User: The target is a bacterial BolA family transcriptional regulator.

Target sequence: MNLDNKIKSRLSKVMDIDYLSINNDTDKHVNHKNYDGGGHIELEIVSSAFEGLSILDQHKLVYKALEGMIKKEIHALAIKTTSTSDWKKE

Starting nanobody, numbered sequentially: QLQLVESGGGLVQAGGSLRLSCTASGSTVLMGWFRQGPGKEREFVAYIAGNRGRTYYADSVKGRFTISRDNAKNTLYLQMNSLKSEDTAVYYCAAGQVRKGNLIKVWGKGTRVTVSS

Folding the sequences together gives this model.
Amino acid sequence: MNLDNKIKSRLSKVMDIDYLSINNDTDKHVNHKNYDGGGHIELEIVSSAFEGLSILDQHKLVYKALEGMIKKEIHALAIKTTSTSDWKKE
Amino acid sequence: QLQLVESGGGLVQAGGSLRLSCTASGSTVLMGWFRQGPGKEREFVAYIAGNRGRTYYADSVKGRFTISRDNAKNTLYLQMNSLKSEDTAVYYCAAGQVRKGNLIKVWGKGTRVTVSS
């Protein structure tokens, strides 16, 4: 299972996903001499699971879903979360 | 460069039906309908989400309006039944577009619906 599919699988266990973007730019150009296999992941997620949560709590839900992958397969994680209601308001 | 083109608006008697269409010029996500009635702010009407097609409706239209999408034609539909004078508005299509790694909301120019008694 590749990294993107594993991330999607983990997130799907704790939330319904209206939109998910996974950007893995760990090694988009050149491998470093001491490459350790970890990923630099950018996530954008729209979900109803974020309703009523502060931005901090929305991010905590994402980190909880990816527990065990942080500092292993995922070395750096940037997250943008939007509740389904917030997407509907504009 | 995503463009959304609405069609299907017009004059209809109360109790009647109308079907709106919105054709996208390219790949889209998170598509929906909004409306702006006379002297009112733009409000959410209906929304179809993601690759699973989950739908959401404003309370004022539940049971009367049905949103759907034809992915082969890049077209979003809004079937409006049992229309009321309160449904008179300019109806706007909206969609998400990914640009340079960011999800932005793109709007159509709108199609006018007038419900007469």

Expert: All structures and binding effects discussed here are computed predictions, not measurements.

User: The binder's Asn51 has no stable contact with the target. What is the expected effect of Asn51 to Asp?

Expert: It is expected to diminish binding, so the starting design stays. The mutant has no reliable pose, which leaves the cause unclear.

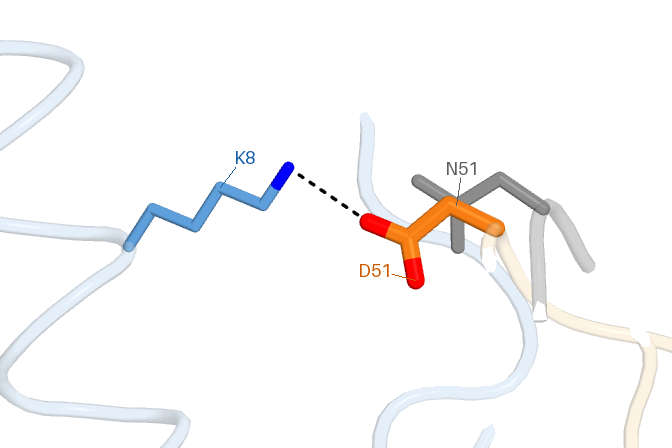
Asn51 to Asp near target Lys8, with the old side chain gray, the new one orange and the target blue. Throughout, dashed lines are the polar contacts of just the one model drawn; some don't hold up in repeat predictions, and the text doesn't count them.

User: Ala49 rests on target Asp18, while Lys105 touches target Trp87 and Glu90 and hydrogen-bonds to Trp87's backbone. Does Ala49 to Lys with Lys105 to His help or hurt?

Expert: It is predicted to hurt badly, and the pose is uncertain. Lysine may crowd position 49, or histidine may fall short of the backbone.

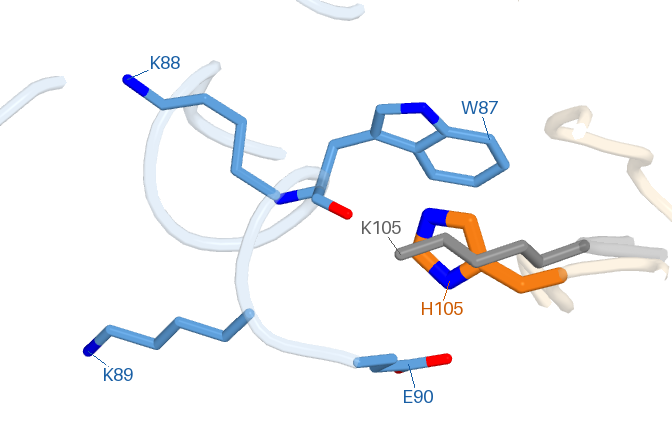
Lys105 to His, overlaid on the earlier pose, with target Trp87 and Glu90.

User: Leu103 lies against target Tyr19 and Trp87, and its backbone hydrogen-bonds to target Glu44. Ile104 grazes that tryptophan. What is the effect of Leu103 to Asn with Ile104 to Leu?

Expert: Negative, by prediction. No dependable pose emerges. Polar asparagine may suit the aromatic rings poorly, though either mutation could be responsible.

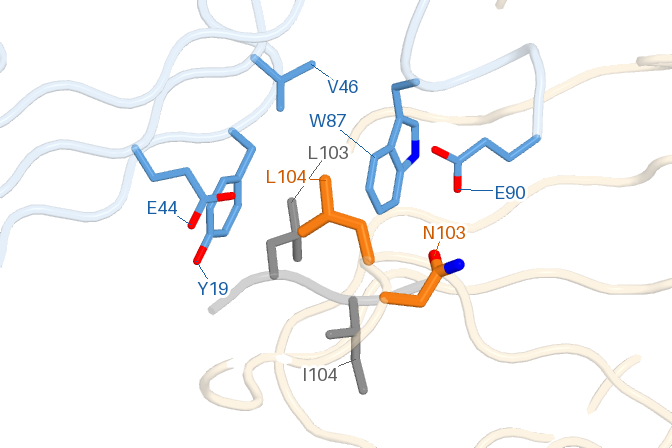
Leu103 to Asn and Ile104 to Leu, overlaid on the earlier pose, with target Tyr19, Glu44 and Trp87.

User: Tyr47 sits against target Thr84, Trp87 and Lys88, hydrogen-bonding to the tryptophan. Would Tyr47 to His hurt the binder's grip?

Expert: Yes, it is predicted to weaken binding. The mutant cannot be placed reliably, but a smaller ring probably struggles to span those residues.

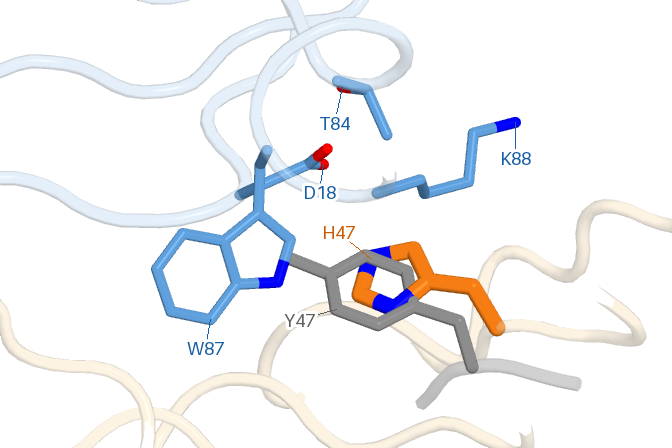
Tyr47 to His among target Asp18, Thr84, Trp87 and Lys88.

User: Tyr56 touches target Asp18 and Thr84, hydrogen-bonding to the aspartate. What would you expect Tyr56 to Glu to do to binding?

Expert: Probably strengthen it, making this the best design so far. Glu56 forms a salt bridge with target Lys88. The binder's Tyr47 now touches and hydrogen-bonds to target Asp18, and its Arg54 hydrogen-bonds to target Thr84. The gain plausibly comes from pairing opposite charges while Tyr47 takes over the old tyrosine's role.

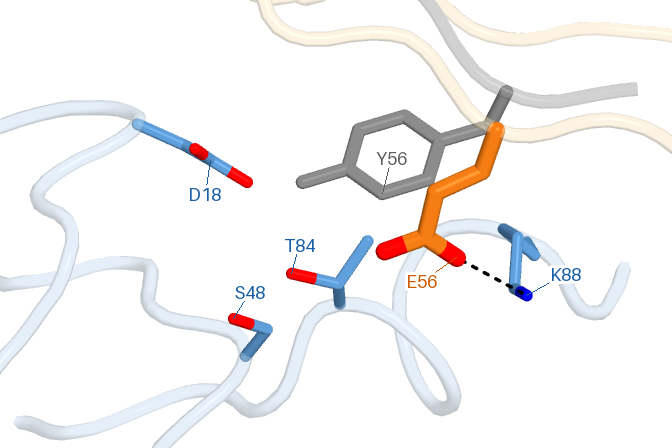
Tyr56 to Glu with target Asp18, Thr84 and Lys88.

User: Asn51 still lacks a steady partner, and Gly96 only brushes target Trp87. What is the expected effect of Asn51 to Asp with Gly96 to Pro?

Expert: The pair is expected to enhance binding greatly, and both are carried forward. Asp51 forms a salt bridge with target Lys8, and Pro96 nestles against target Tyr19 and Trp87. The binder's Gly50 gains a backbone hydrogen bond with target Asp18, although Arg54 loses its bond to target Thr84.

Proline may stiffen the loop while giving the rings a nonpolar surface. Asp51 alone scored worse in the starting design and Pro96 is untested alone, so the credit cannot be divided.

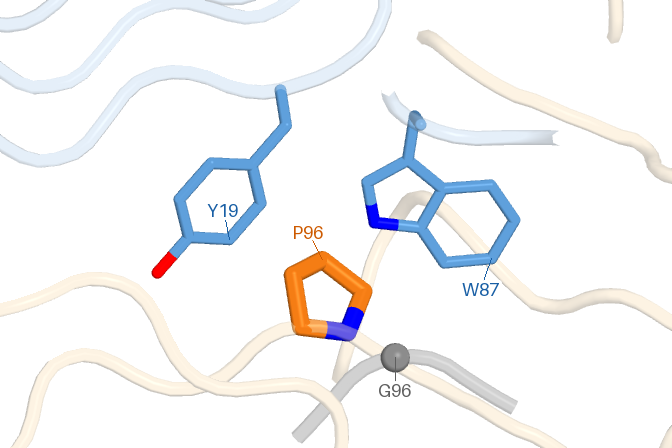
Gly96 to Pro beside target Tyr19 and Trp87.

User: Arg54 touches target Asp16 and forms a salt bridge with target Asp18, while Glu56 pairs with target Lys88. Does Arg54 to Ser with Glu56 to Tyr help or hurt?

Expert: It hurts predicted binding severely. Ser54 has no stable contact, and Tyr56 only skims target Asp18. Losing both salt bridges is the likely cause.

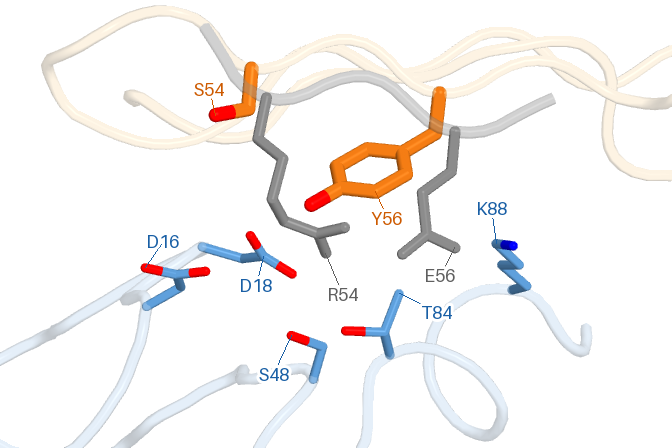
Arg54 to Ser and Glu56 to Tyr with target Asp16, Asp18 and Lys88.

User: Arg54 stays with those aspartates, then, and Val98 leans on target Tyr19 and Glu44. What is the effect of Arg54 to Phe with Val98 to Ser?

Expert: Negative, and strongly so in the prediction. Phe54 hardly reaches target Asp18, and Ser98 trades its packing for a hydrogen bond to target Glu44. The binder's Tyr47 also loses hold of target Asp18 and Trp87. The new bond apparently cannot offset these losses.

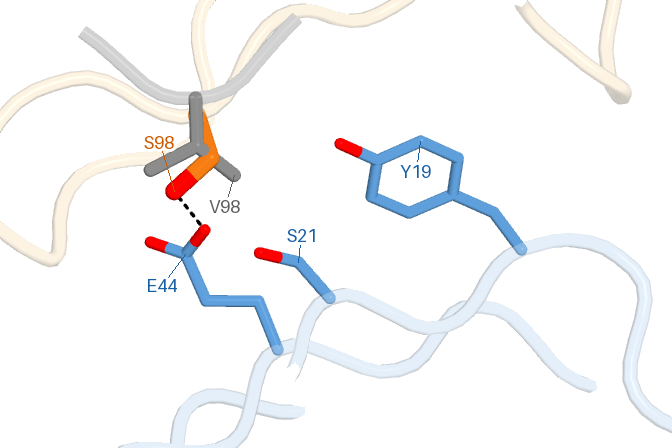
Val98 to Ser near target Tyr19, Ser21 and Glu44.

User: Tyr47 hydrogen-bonds to target Asp18, Arg54's salt-bridge partner, and touches target Thr84, Trp87 and Lys88. Would Tyr47 to Glu with Arg54 to Ser hurt the grip?

Expert: Yes, modelled binding is far weaker, with no trustworthy pose. Removing a positive charge and adding a negative one near target Asp18 may cause repulsion, besides sacrificing the ring's packing.

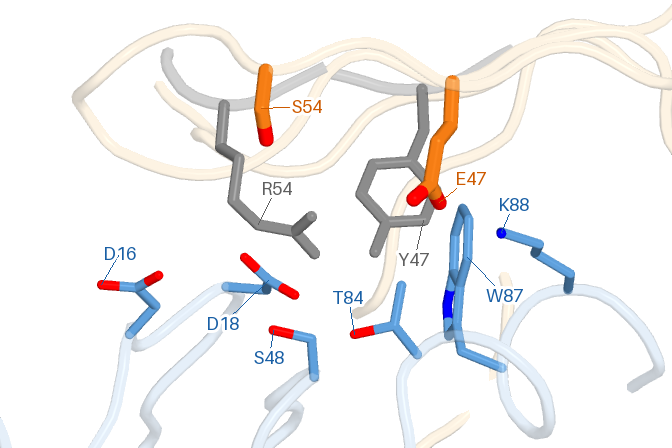
Tyr47 to Glu and Arg54 to Ser with target Asp16, Asp18, Trp87 and Lys88.

User: Gly50 shares a backbone-to-backbone hydrogen bond with target Asp18. What would you expect Gly50 to Ala to do to binding?

Expert: Probably weaken it greatly. That bond survives, but the binder's Asp51 leaves target Lys8, hydrogen-bonds to the backbone of target Ile17 and sits near the like-charged target Asp16. Tyr47 also loses contact with target Trp87. Glycine may permit a loop shape that alanine's methyl group disfavors.

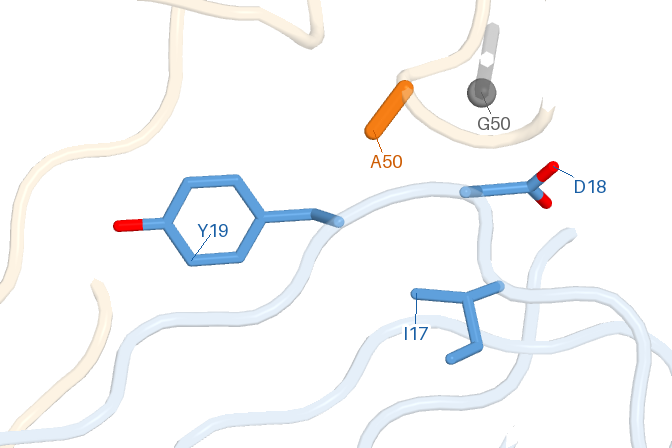
Gly50 to Ala beside target Ile17, Asp18 and Tyr19.

User: Gly101 makes only glancing contact with target Glu44 and Lys80. What is the expected effect of Gly101 to Phe?

Expert: Essentially none is expected, so glycine stays. Phe101 rests on target Glu42 and Lys80, its backbone hydrogen-bonding to the lysine, and Asn102's backbone bonds to target Glu44. The contacts do not explain why no gain follows.

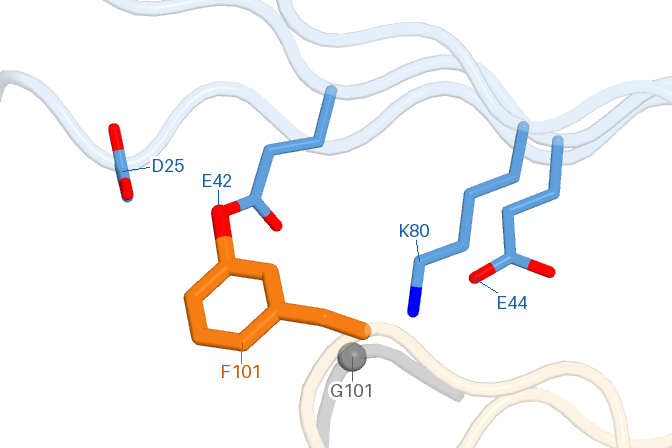
Gly101 to Phe with target Glu42, Glu44 and Lys80.

User: Val29 sits against target Tyr19. Does Val29 to Gln help or hurt?

Expert: It is predicted to help, giving a new best design so far. Gln29 keeps that packing and hydrogen-bonds to the backbone of target Leu20. Its long, amide-tipped side chain seems to make up for the loss of Leu30's contact with target Tyr19 and Gly50's bond to target Asp18.

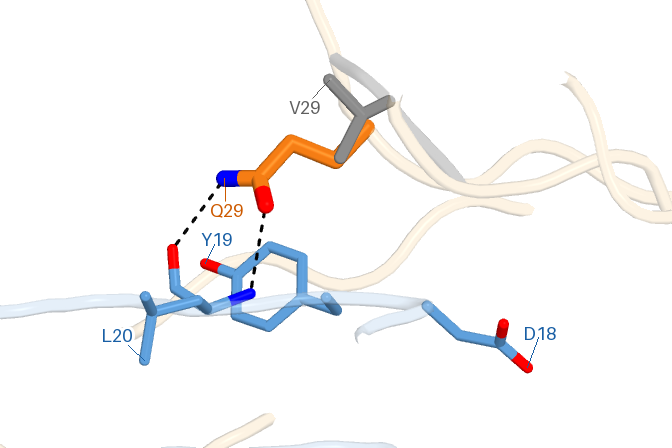
Val29 to Gln near target Asp18, Tyr19 and Leu20.

User: With Gln29 engaging target Tyr19 and Leu20, what is the effect of Gln29 to Phe?

Expert: Negative, by a large predicted margin. Phe29 merely brushes target Asp18, and Tyr47 slips off target Trp87. The ring cannot supply the amide's hydrogen bond and may be too bulky here.

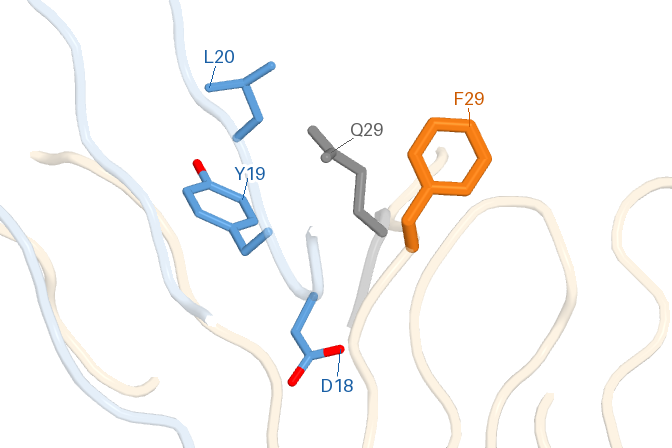
Gln29 to Phe with target Asp18, Tyr19 and Leu20.

User: Arg54 still touches target Asp16 and pairs with target Asp18. Would Arg54 to Leu alone hurt the grip?

Expert: Yes, binding is expected to weaken. Leu54 scarcely contacts target Asp18, and Tyr47 loses packing against target Asp18 and Trp87. This single mutation suggests that arginine's charge and reach matter in their own right.

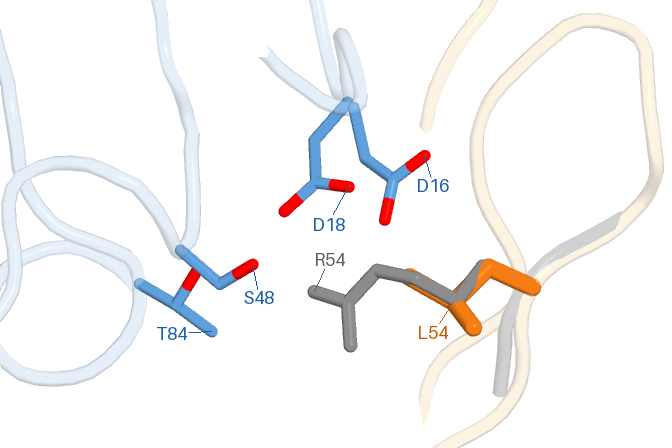
Arg54 to Leu near target Asp16, Asp18 and Thr84.

User: Leu30 lies against target Asp18, Val46 and Trp87. What would you expect Leu30 to Trp to do to binding, along with changing the salt-bridging Arg54 to Tyr?

Expert: Probably weaken it sharply. Trp30 keeps target Asp18 and Trp87 but loses Val46. Tyr54 only grazes that aspartate, and the binder's Tyr47 lets go of it. The missing salt bridge likely contributes, while tryptophan's share is unclear.

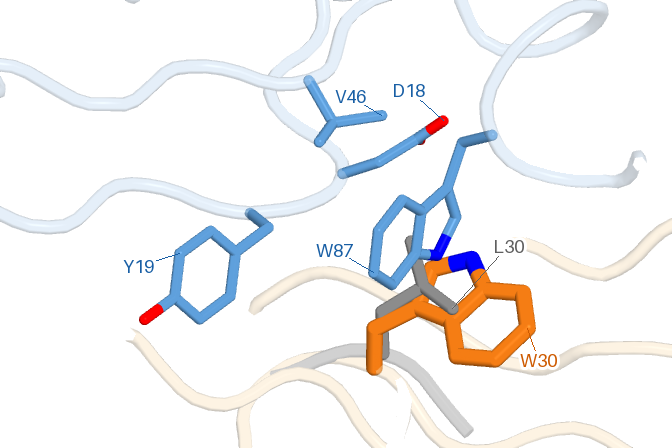
Leu30 to Trp among target Asp18, Tyr19, Val46 and Trp87.

User: Tyr47 spans target Asp18, Thr84, Trp87 and Lys88, and Pro96 meets target Tyr19 and Trp87. What is the expected effect of Tyr47 to Arg with Pro96 to Arg?

Expert: Binding is expected to diminish greatly, and no reliable pose results. Flexible, charged side chains may be poor substitutes for the rings around target Trp87.

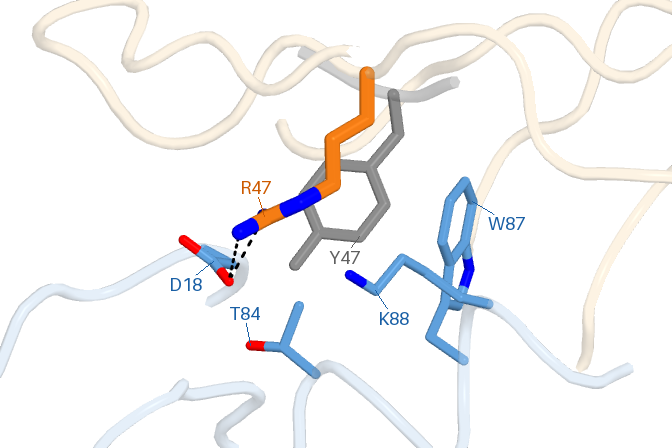
Tyr47 to Arg with target Asp18, Thr84, Trp87 and Lys88.

User: Gln29 still rests on target Tyr19 and bonds to target Leu20's backbone. Does Gln29 to Tyr help or hurt?

Expert: It is predicted to hurt a great deal. Tyr29 only skims target Asp18, and Tyr47 loses its contacts with target Asp18 and Trp87. As with phenylalanine, the ring seems to fit poorly, even with a hydroxyl added.

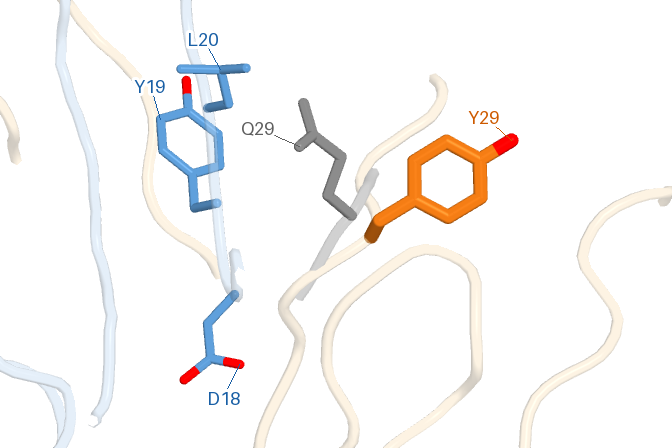
Gln29 to Tyr beside target Asp18, Tyr19 and Leu20.

User: Which design is best overall?

Expert: The one combining Val29 to Gln, Asn51 to Asp, Tyr56 to Glu and Gly96 to Pro. It is predicted to bind far better than the start, with a confidently modelled interface.

Its sequence: QLQLVESGGGLVQAGGSLRLSCTASGSTQLMGWFRQGPGKEREFVAYIAGDRGRTEYADSVKGRFTISRDNAKNTLYLQMNSLKSEDTAVYYCAAPQVRKGNLIKVWGKGTRVTVSS

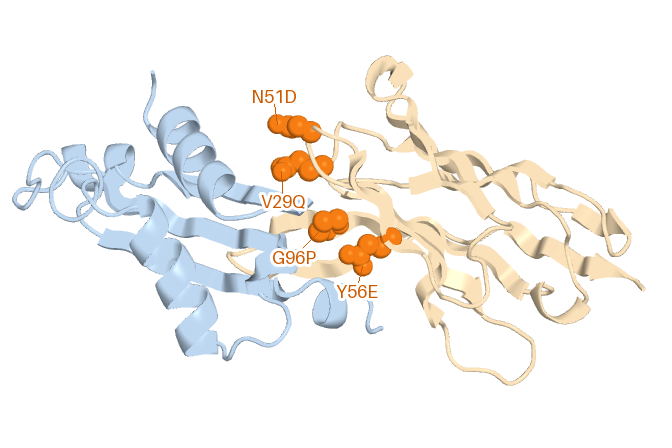
The whole final complex, with the target pale blue, the binder pale orange and side chains that differ from the start as orange spheres.

User: What does this target want from a binder?

Expert: The predictions favor matched charges: Arg54 for target Asp18, Glu56 for target Lys88 and, at least alongside Pro96, Asp51 for target Lys8. They favor nonpolar side chains around target Tyr19 and Trp87, supplied by the binder's Leu30, Pro96, Val98 and Leu103, though that evidence comes from paired mutations. They also favor side chains that both pack and hydrogen-bond, with Tyr47 reaching target Asp18 and Gln29 reaching target Leu20's backbone.

In the binder, the predictions argue against aromatic rings at 29, histidine or charged residues at 47, enlarging Gly50 even to alanine, and uncharged residues at 54.